# A nanobody against a Chloroflexota substrate-binding protein

An arginine near the end of a helix stood at the centre of this site on a peptide ABC transporter substrate-binding protein from Chloroflexota. All structures and binding effects described here were computed, not measured.

Target sequence: MNLPESDWKHLSRLRPLALDRLCRRILQEAEAIIASAADRGSHRAYLDLYQHLREQDRVVADCFDNWRRSQGFFLLSLWHRYGLITDEELAGFTPEIQERVAASLPGQG

Starting nanobody: QVQLQESGGGLVQPGGSLRLSCIASGRTFGIIIMGWFRQVPGKERTFVSGINWHSGSTYYVNSVKGRFTISRDRAKNTVYLQMNSLKPEDTAVYYCAAEANLSDFDYWGQGTQVTVSS

Structure prediction before any mutation:
Amino acid sequence: MNLPESDWKHLSRLRPLALDRLCRRILQEAEAIIASAADRGSHRAYLDLYQHLREQDRVVADCFDNWRRSQGFFLLSLWHRYGLITDEELAGFTPEIQERVAASLPGQG
Amino acid sequence: QVQLQESGGGLVQPGGSLRLSCIASGRTFGIIIMGWFRQVPGKERTFVSGINWHSGSTYYVNSVKGRFTISRDRAKNTVYLQMNSLKPEDTAVYYCAAEANLSDFDYWGQGTQVTVSS
């Protein structure tokens, strides 16, 4: 699904911000897992940290690796679902794209 | 991996208010969206409201806009549904739900009954 050129440029401008937001969230969650080791034991905390980073690396890849305009709407939909862009930033896209993102939310059928 | 527990249901007169709460426990770091669905006997569950866990963006079915407000407290792993101006057609079992994967809502609570009647 190709984004209009203006929307693709807006998405591209947001990319470093969205990536930084996701990585900061992952690091904060990892920090909480590490801190839990005193309560849960070192081996359990290590296994949970490993699994967390594996799962989150897949999210990073899904959101940022297949960087093509033909994937732009799909990428934007993922960013919106993962909370990587603000409502104000979403409002910077064309109205058609904003409506299509709203229609793609889970539970909206 | 995620357990959801609702509370706050009950019997209320038309025009009244209720506040539903849902606490999430277990492996909650993966939660993306939390929300509320409702079900009338003999019908499928239908979406009521949702909130993006990280951004705070809110979503409502048209029939509840302006009457219901969803909110979350991330420190308590809790989502709330403030239901004002309740109508008899709001009568249903309300289910808390969470999406923790890229698929649709994967985790569900047991439900809490809301009854709006004279």

Numbering runs sequentially along each chain, without an antibody scheme. That arginine, target Arg81, initially met all three binding loops, CDR1, CDR2 and CDR3. Each candidate was made from and compared with the baseline, the best design so far.

## CDR1 and CDR2 around the central arginine

The first candidate had arginine in place of Tyr59, a CDR2 residue resting on target His80 and Leu105. According to the prediction, it bound about as well as the baseline, which was kept. Arg59 retained target Leu105 and hydrogen-bonded to the Pro106 backbone, perhaps offsetting the lost ring.

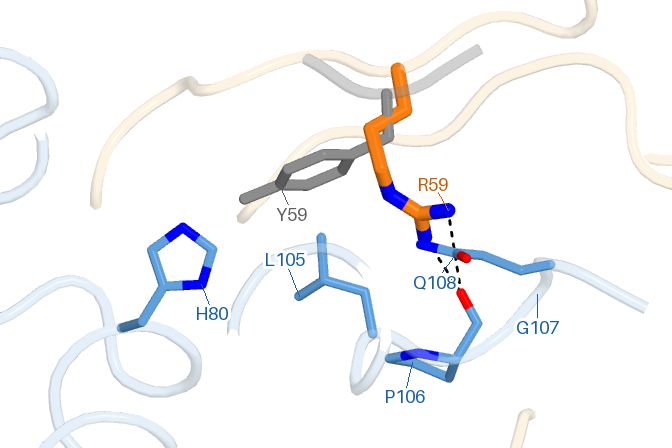
Arginine (orange) in place of Tyr59 (gray), with target His80, Leu105 and Pro106 (blue). Each close-up shows one of several predicted models, with close polar atoms joined by dashes; the text counts only contacts that most of the models share.

In CDR1, valine went in place of Ile33, which touched target Arg81 and Pro106. Following this edit, predicted binding was about the same, and isoleucine stayed. Valine reached only Pro106, suggesting that the contact with Arg81 added little.

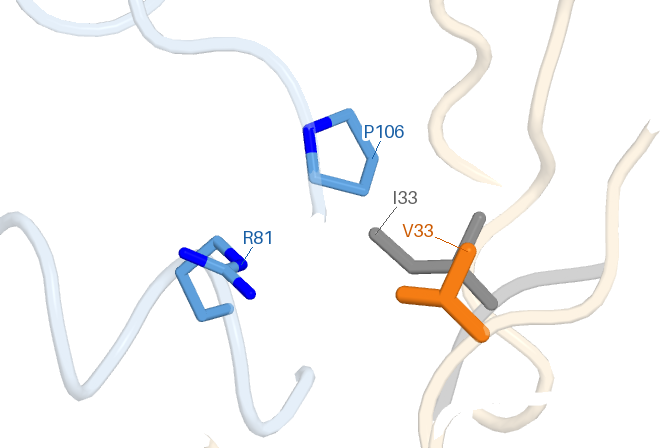
Valine in place of Ile33, with target Arg81 and Pro106.

Glycine in place of Ser57 came with leucine in place of Tyr59. The serine had hydrogen-bonded to target Asp87, and the tyrosine had lain against His80 and Leu105. Modelled binding went down. Gly57 made no lasting contact, while Leu59 met target Leu105 and Pro106. The lost hydrogen bond may have mattered, but neither edit was tested alone.

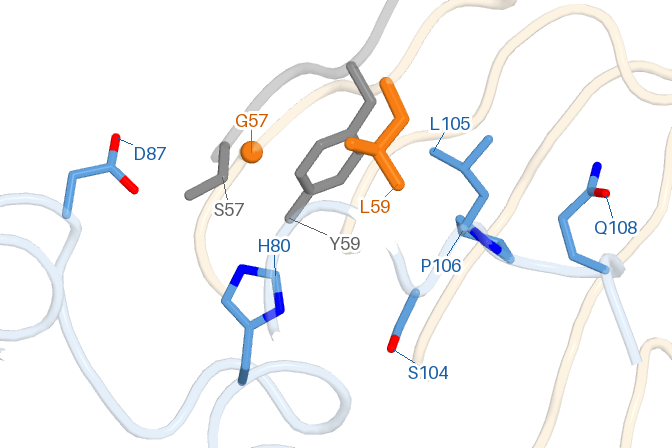
Glycine in place of Ser57 and leucine in place of Tyr59, with target His80, Asp87, Leu105 and Pro106.

Next came tryptophan in place of Ile32, which sat in CDR1 against target Arg81 and Tyr82. When this edit was made, predicted binding fell sharply. No reliable pose emerged, possibly because the bulky indole did not fit.

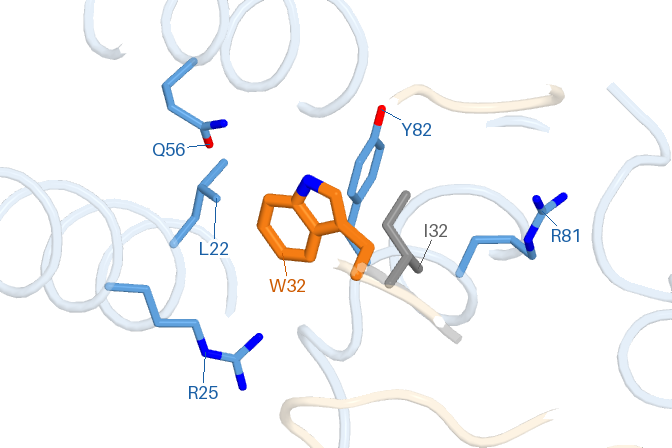
Tryptophan in place of Ile32, with target Arg81 and Tyr82.

Another candidate combined histidine in place of Phe29 with valine in place of Tyr59. The CDR1 phenylalanine had covered target Glu29, Ala32 and Ile33, and the tyrosine His80 and Leu105. The computed verdict was much weaker binding. The complex could not be modelled with confidence, and either edit could have been responsible.

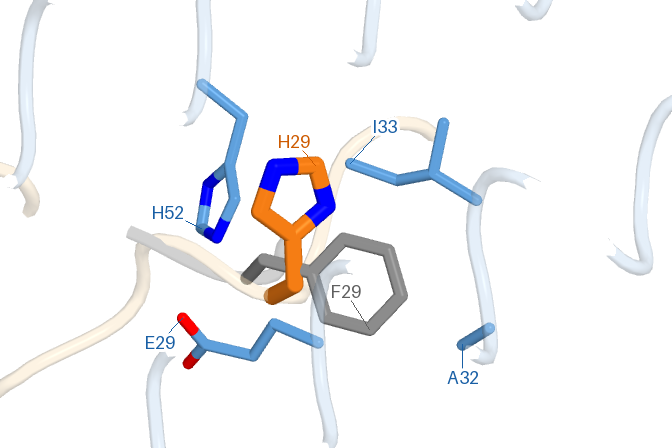
Histidine in place of Phe29, with target Glu29, Ala32 and Ile33.

## CDR3 and the helix around target Glu55

Arginine was put in place of Ala100, which had no steady contact with the target. The prediction had this candidate binding better, and it became the baseline. Arg100 formed a salt bridge with target Glu55, its long, positive side chain apparently reaching a charge that alanine could not use.

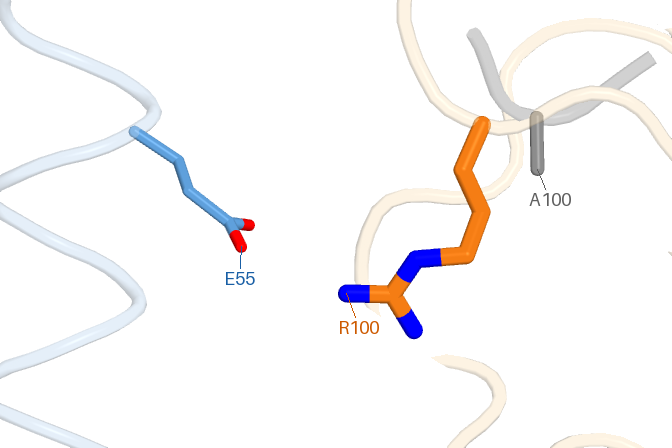
Arginine in place of Ala100, with target Glu55.

Beside it, glycine went in place of Asn101, which only grazed target Glu55, Gln56, Val59 and Tyr82. After this edit, the target was predicted to be bound less well. Only a faint contact with Tyr82 remained. The light contacts may have added up, or glycine may have loosened the loop.

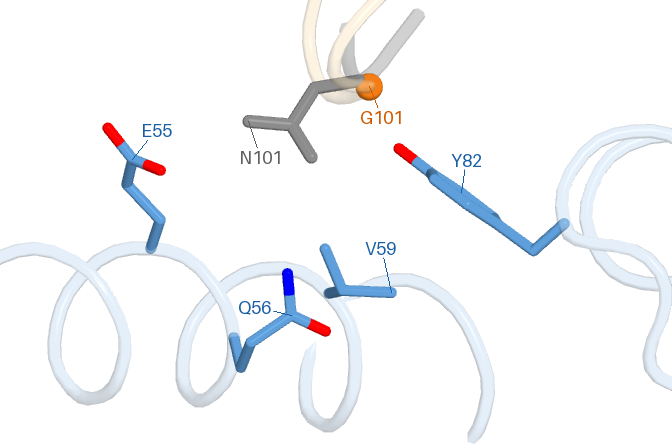
Glycine in place of Asn101, with target Glu55, Gln56, Val59 and Tyr82.

## The CDR2 hairpin and neighbouring CDR1

The next edit was alanine in place of Tyr59, which in this baseline hydrogen-bonded to target His80 and lay against His80, Leu105 and Pro106. Computed binding went down. Alanine kept only Leu105, and contacts shifted elsewhere, with binder Arg27 losing a salt bridge to target Asp48. Since arginine had been tolerated, this position seemed to need reach more than a ring.

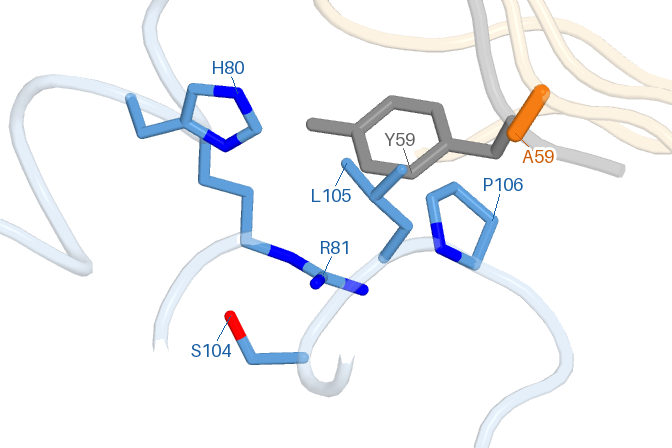
Alanine in place of Tyr59, with target His80, Leu105 and Pro106.

Tyrosine was tried in place of Ser55, a CDR2 residue lying against Gly83 in a target loop. With this edit made, expected binding dropped steeply. The model gave no dependable pose, perhaps because a ring had no room so near the target backbone.

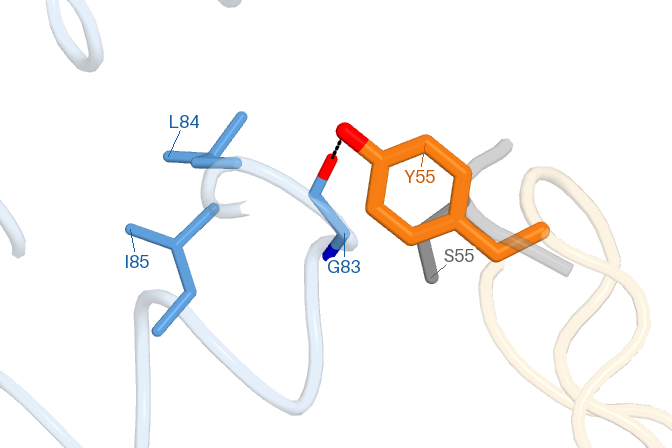
Tyrosine in place of Ser55, with target Gly83, Leu84 and Ile85.

Proline in place of Ile32 was paired with lysine in place of Tyr59. The isoleucine had touched target Tyr82, and the tyrosine His80, Leu105 and Pro106. The prediction was for greatly weakened binding. Pro32 still met target Tyr82, while Lys59 touched target Ala102, Leu105 and Gln108 and hydrogen-bonded to the Ala102 backbone. Binder Arg27 again lost its salt bridge. Proline may have distorted CDR1, but the two effects could not be separated.

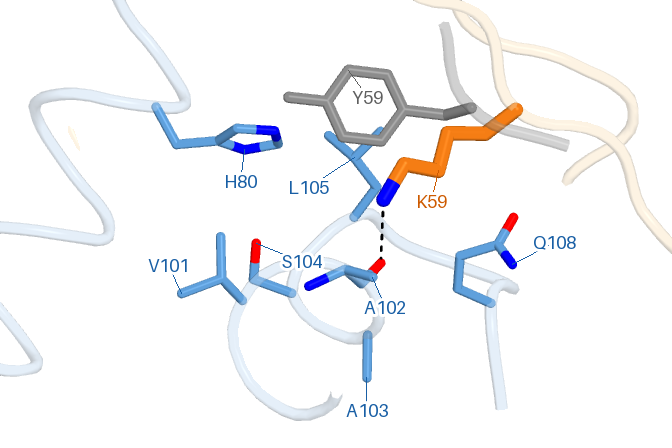
Lysine in place of Tyr59, with target His80, Ala102, Leu105 and Gln108.

Threonine in place of Ser55 added a methyl group beside target Gly83. According to the model, this candidate bound far worse than the baseline. The Gly83 contact persisted, so the contacts did not explain the loss; a branched side chain may have suited the turn poorly.

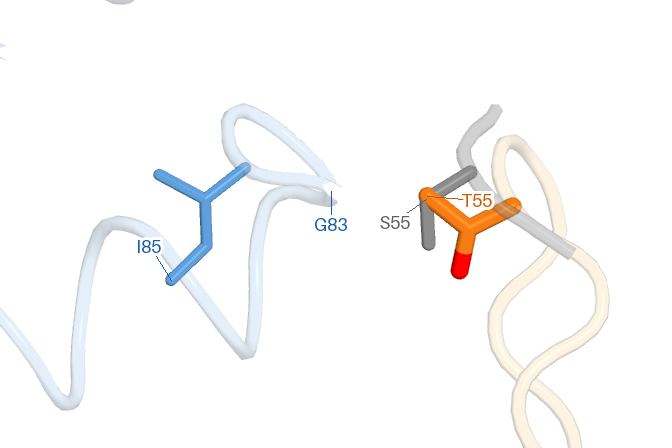
Threonine in place of Ser55, with target Gly83 and Ile85.

Tryptophan then went in place of His54, which lay against target Arg25 and hydrogen-bonded to it. Following this edit, predicted binding was stronger, and the candidate became the baseline. Trp54 gave up the hydrogen bond but covered target Arg25 and Glu29, while binder Phe29 gained target Gln51 and His52. Broader packing probably outweighed the approach of binder Arg27 to the similarly charged target Arg44.

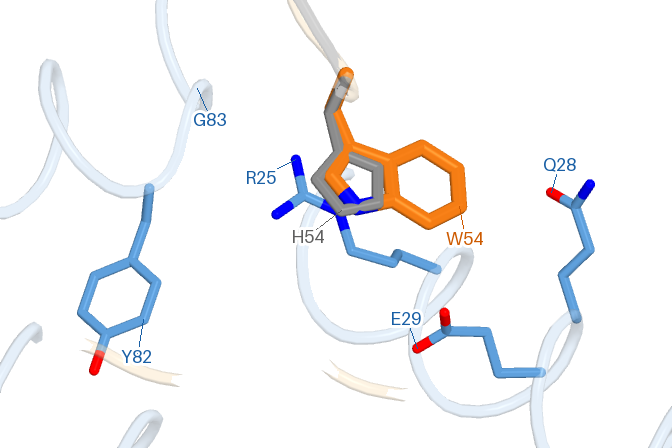
Tryptophan in place of His54, with target Arg25, Gln28 and Glu29.

Another candidate had glutamine in place of Ser55, again facing target Gly83. Modelled binding declined. Glutamine kept that contact, but binder Tyr59 lost its hydrogen bond to target His80. Together with tyrosine and threonine, this suggested a position suited to a small side chain.

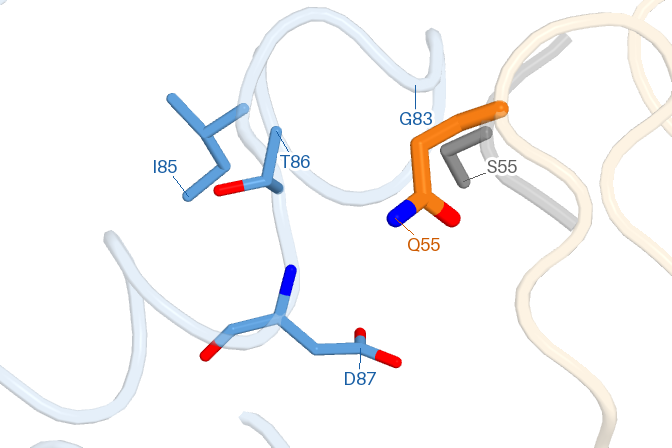
Glutamine in place of Ser55, with target Gly83, Ile85 and Asp87.

Tyrosine was put in place of Trp54, which spanned target Arg25 and Glu29. Once this edit was made, predicted binding fell far below the baseline. Tyr54 kept both contacts and added a hydrogen bond to target Glu29. Binder Arg27 moved away from target Arg40 and Arg44 and switched its salt bridge from Asp48 to Glu55. These contacts did not explain so large a loss, though the indole's wider surface may have mattered.

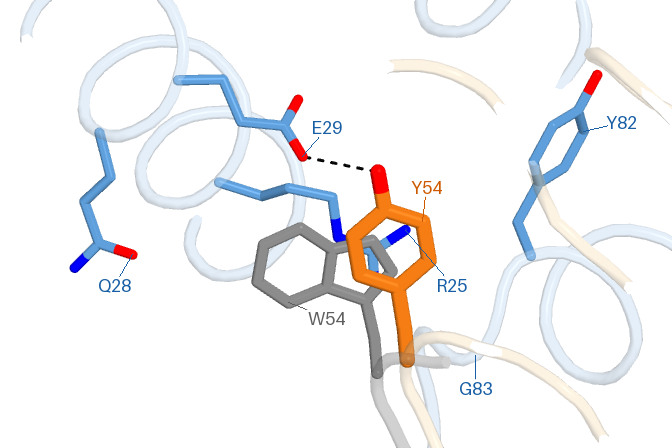
Tyrosine in place of Trp54, with target Arg25, Gln28 and Glu29.

In CDR1, leucine went in place of Phe29, which by then touched target Glu29, Ile33, Asp48, Gln51 and His52. The computed result was weaker binding. Leucine held only target Glu29 and Ile33, and binder Gly30 and Trp54 both lost contact with that glutamate. The aromatic ring probably bridged the two target helices better.

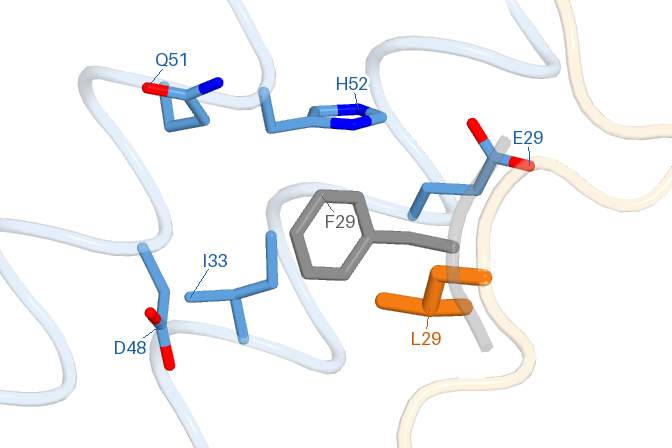
Leucine in place of Phe29, with target Glu29, Ile33, Asp48, Gln51 and His52.

## CDR3 between target Arg81 and Gln56

Valine in place of Glu99 came with serine in place of Asn101. The glutamate had formed a salt bridge with target Arg81. In this baseline, the asparagine hydrogen-bonded to target Glu55 and Gln56, touched Val59 and bonded through its backbone to Tyr82. According to the prediction, the candidate bound better, and both edits were kept. Val99 rested on target Pro106, Ser101 retained the bond to target Gln56, and binder Asn52 and Tyr59 gained hydrogen bonds to the target backbone. These interactions may have repaid the lost salt bridge, but neither edit could be credited alone.

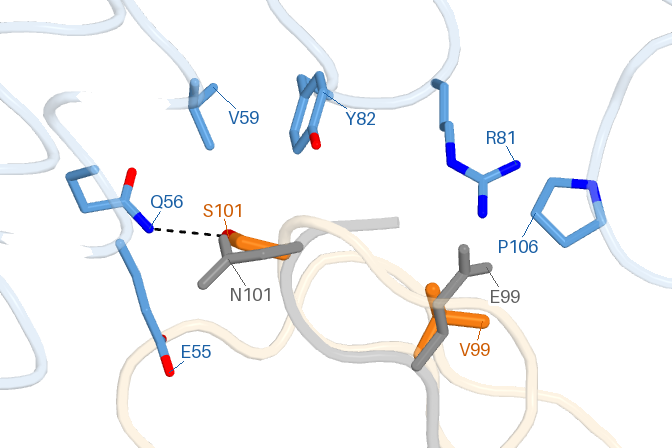
Valine in place of Glu99 and serine in place of Asn101, with target Gln56, Arg81 and Pro106.

## The whole interface

The best design carried Trp54, Val99, Arg100 and Ser101. It was predicted to bind far better than the starting nanobody, with a confidently modelled interface.

Final sequence: QVQLQESGGGLVQPGGSLRLSCIASGRTFGIIIMGWFRQVPGKERTFVSGINWWSGSTYYVNSVKGRFTISRDRAKNTVYLQMNSLKPEDTAVYYCAAVRSLSDFDYWGQGTQVTVSS

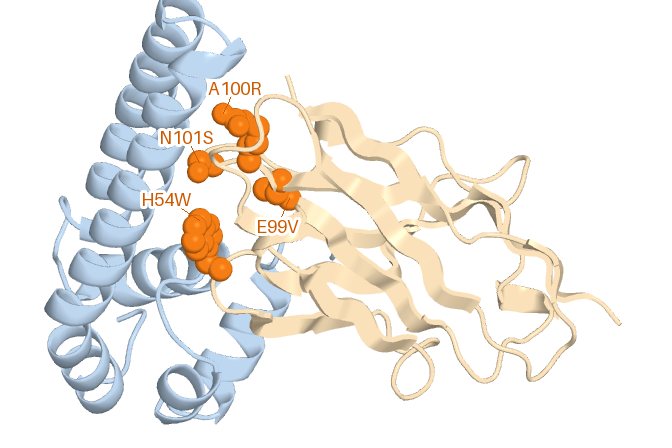
The final complex, with the target pale blue, the binder pale orange and the changed side chains as orange spheres.

The predictions favored broad aromatic side chains against the target helices, with phenylalanine at binder position 29 and tryptophan at 54. In CDR3 they favored Arg100 opposite target Glu55, along with Val99 and Ser101 as a pair. The central target Arg81 needed no salt bridge in that design, where binder Ile32 lay against it and Asn52 and Ser103 made backbone-mediated hydrogen bonds. Binder position 55 suited a small serine, position 59 a long tyrosine or arginine, and position 33 either isoleucine or valine, while Ser57 supplied a hydrogen bond to target Asp87.

In the binder, the predictions argued against enlarging Ser55, putting tryptophan at 32 or glycine at 101, trimming Tyr59 to alanine, and shrinking the aromatic surface at 29 or 54.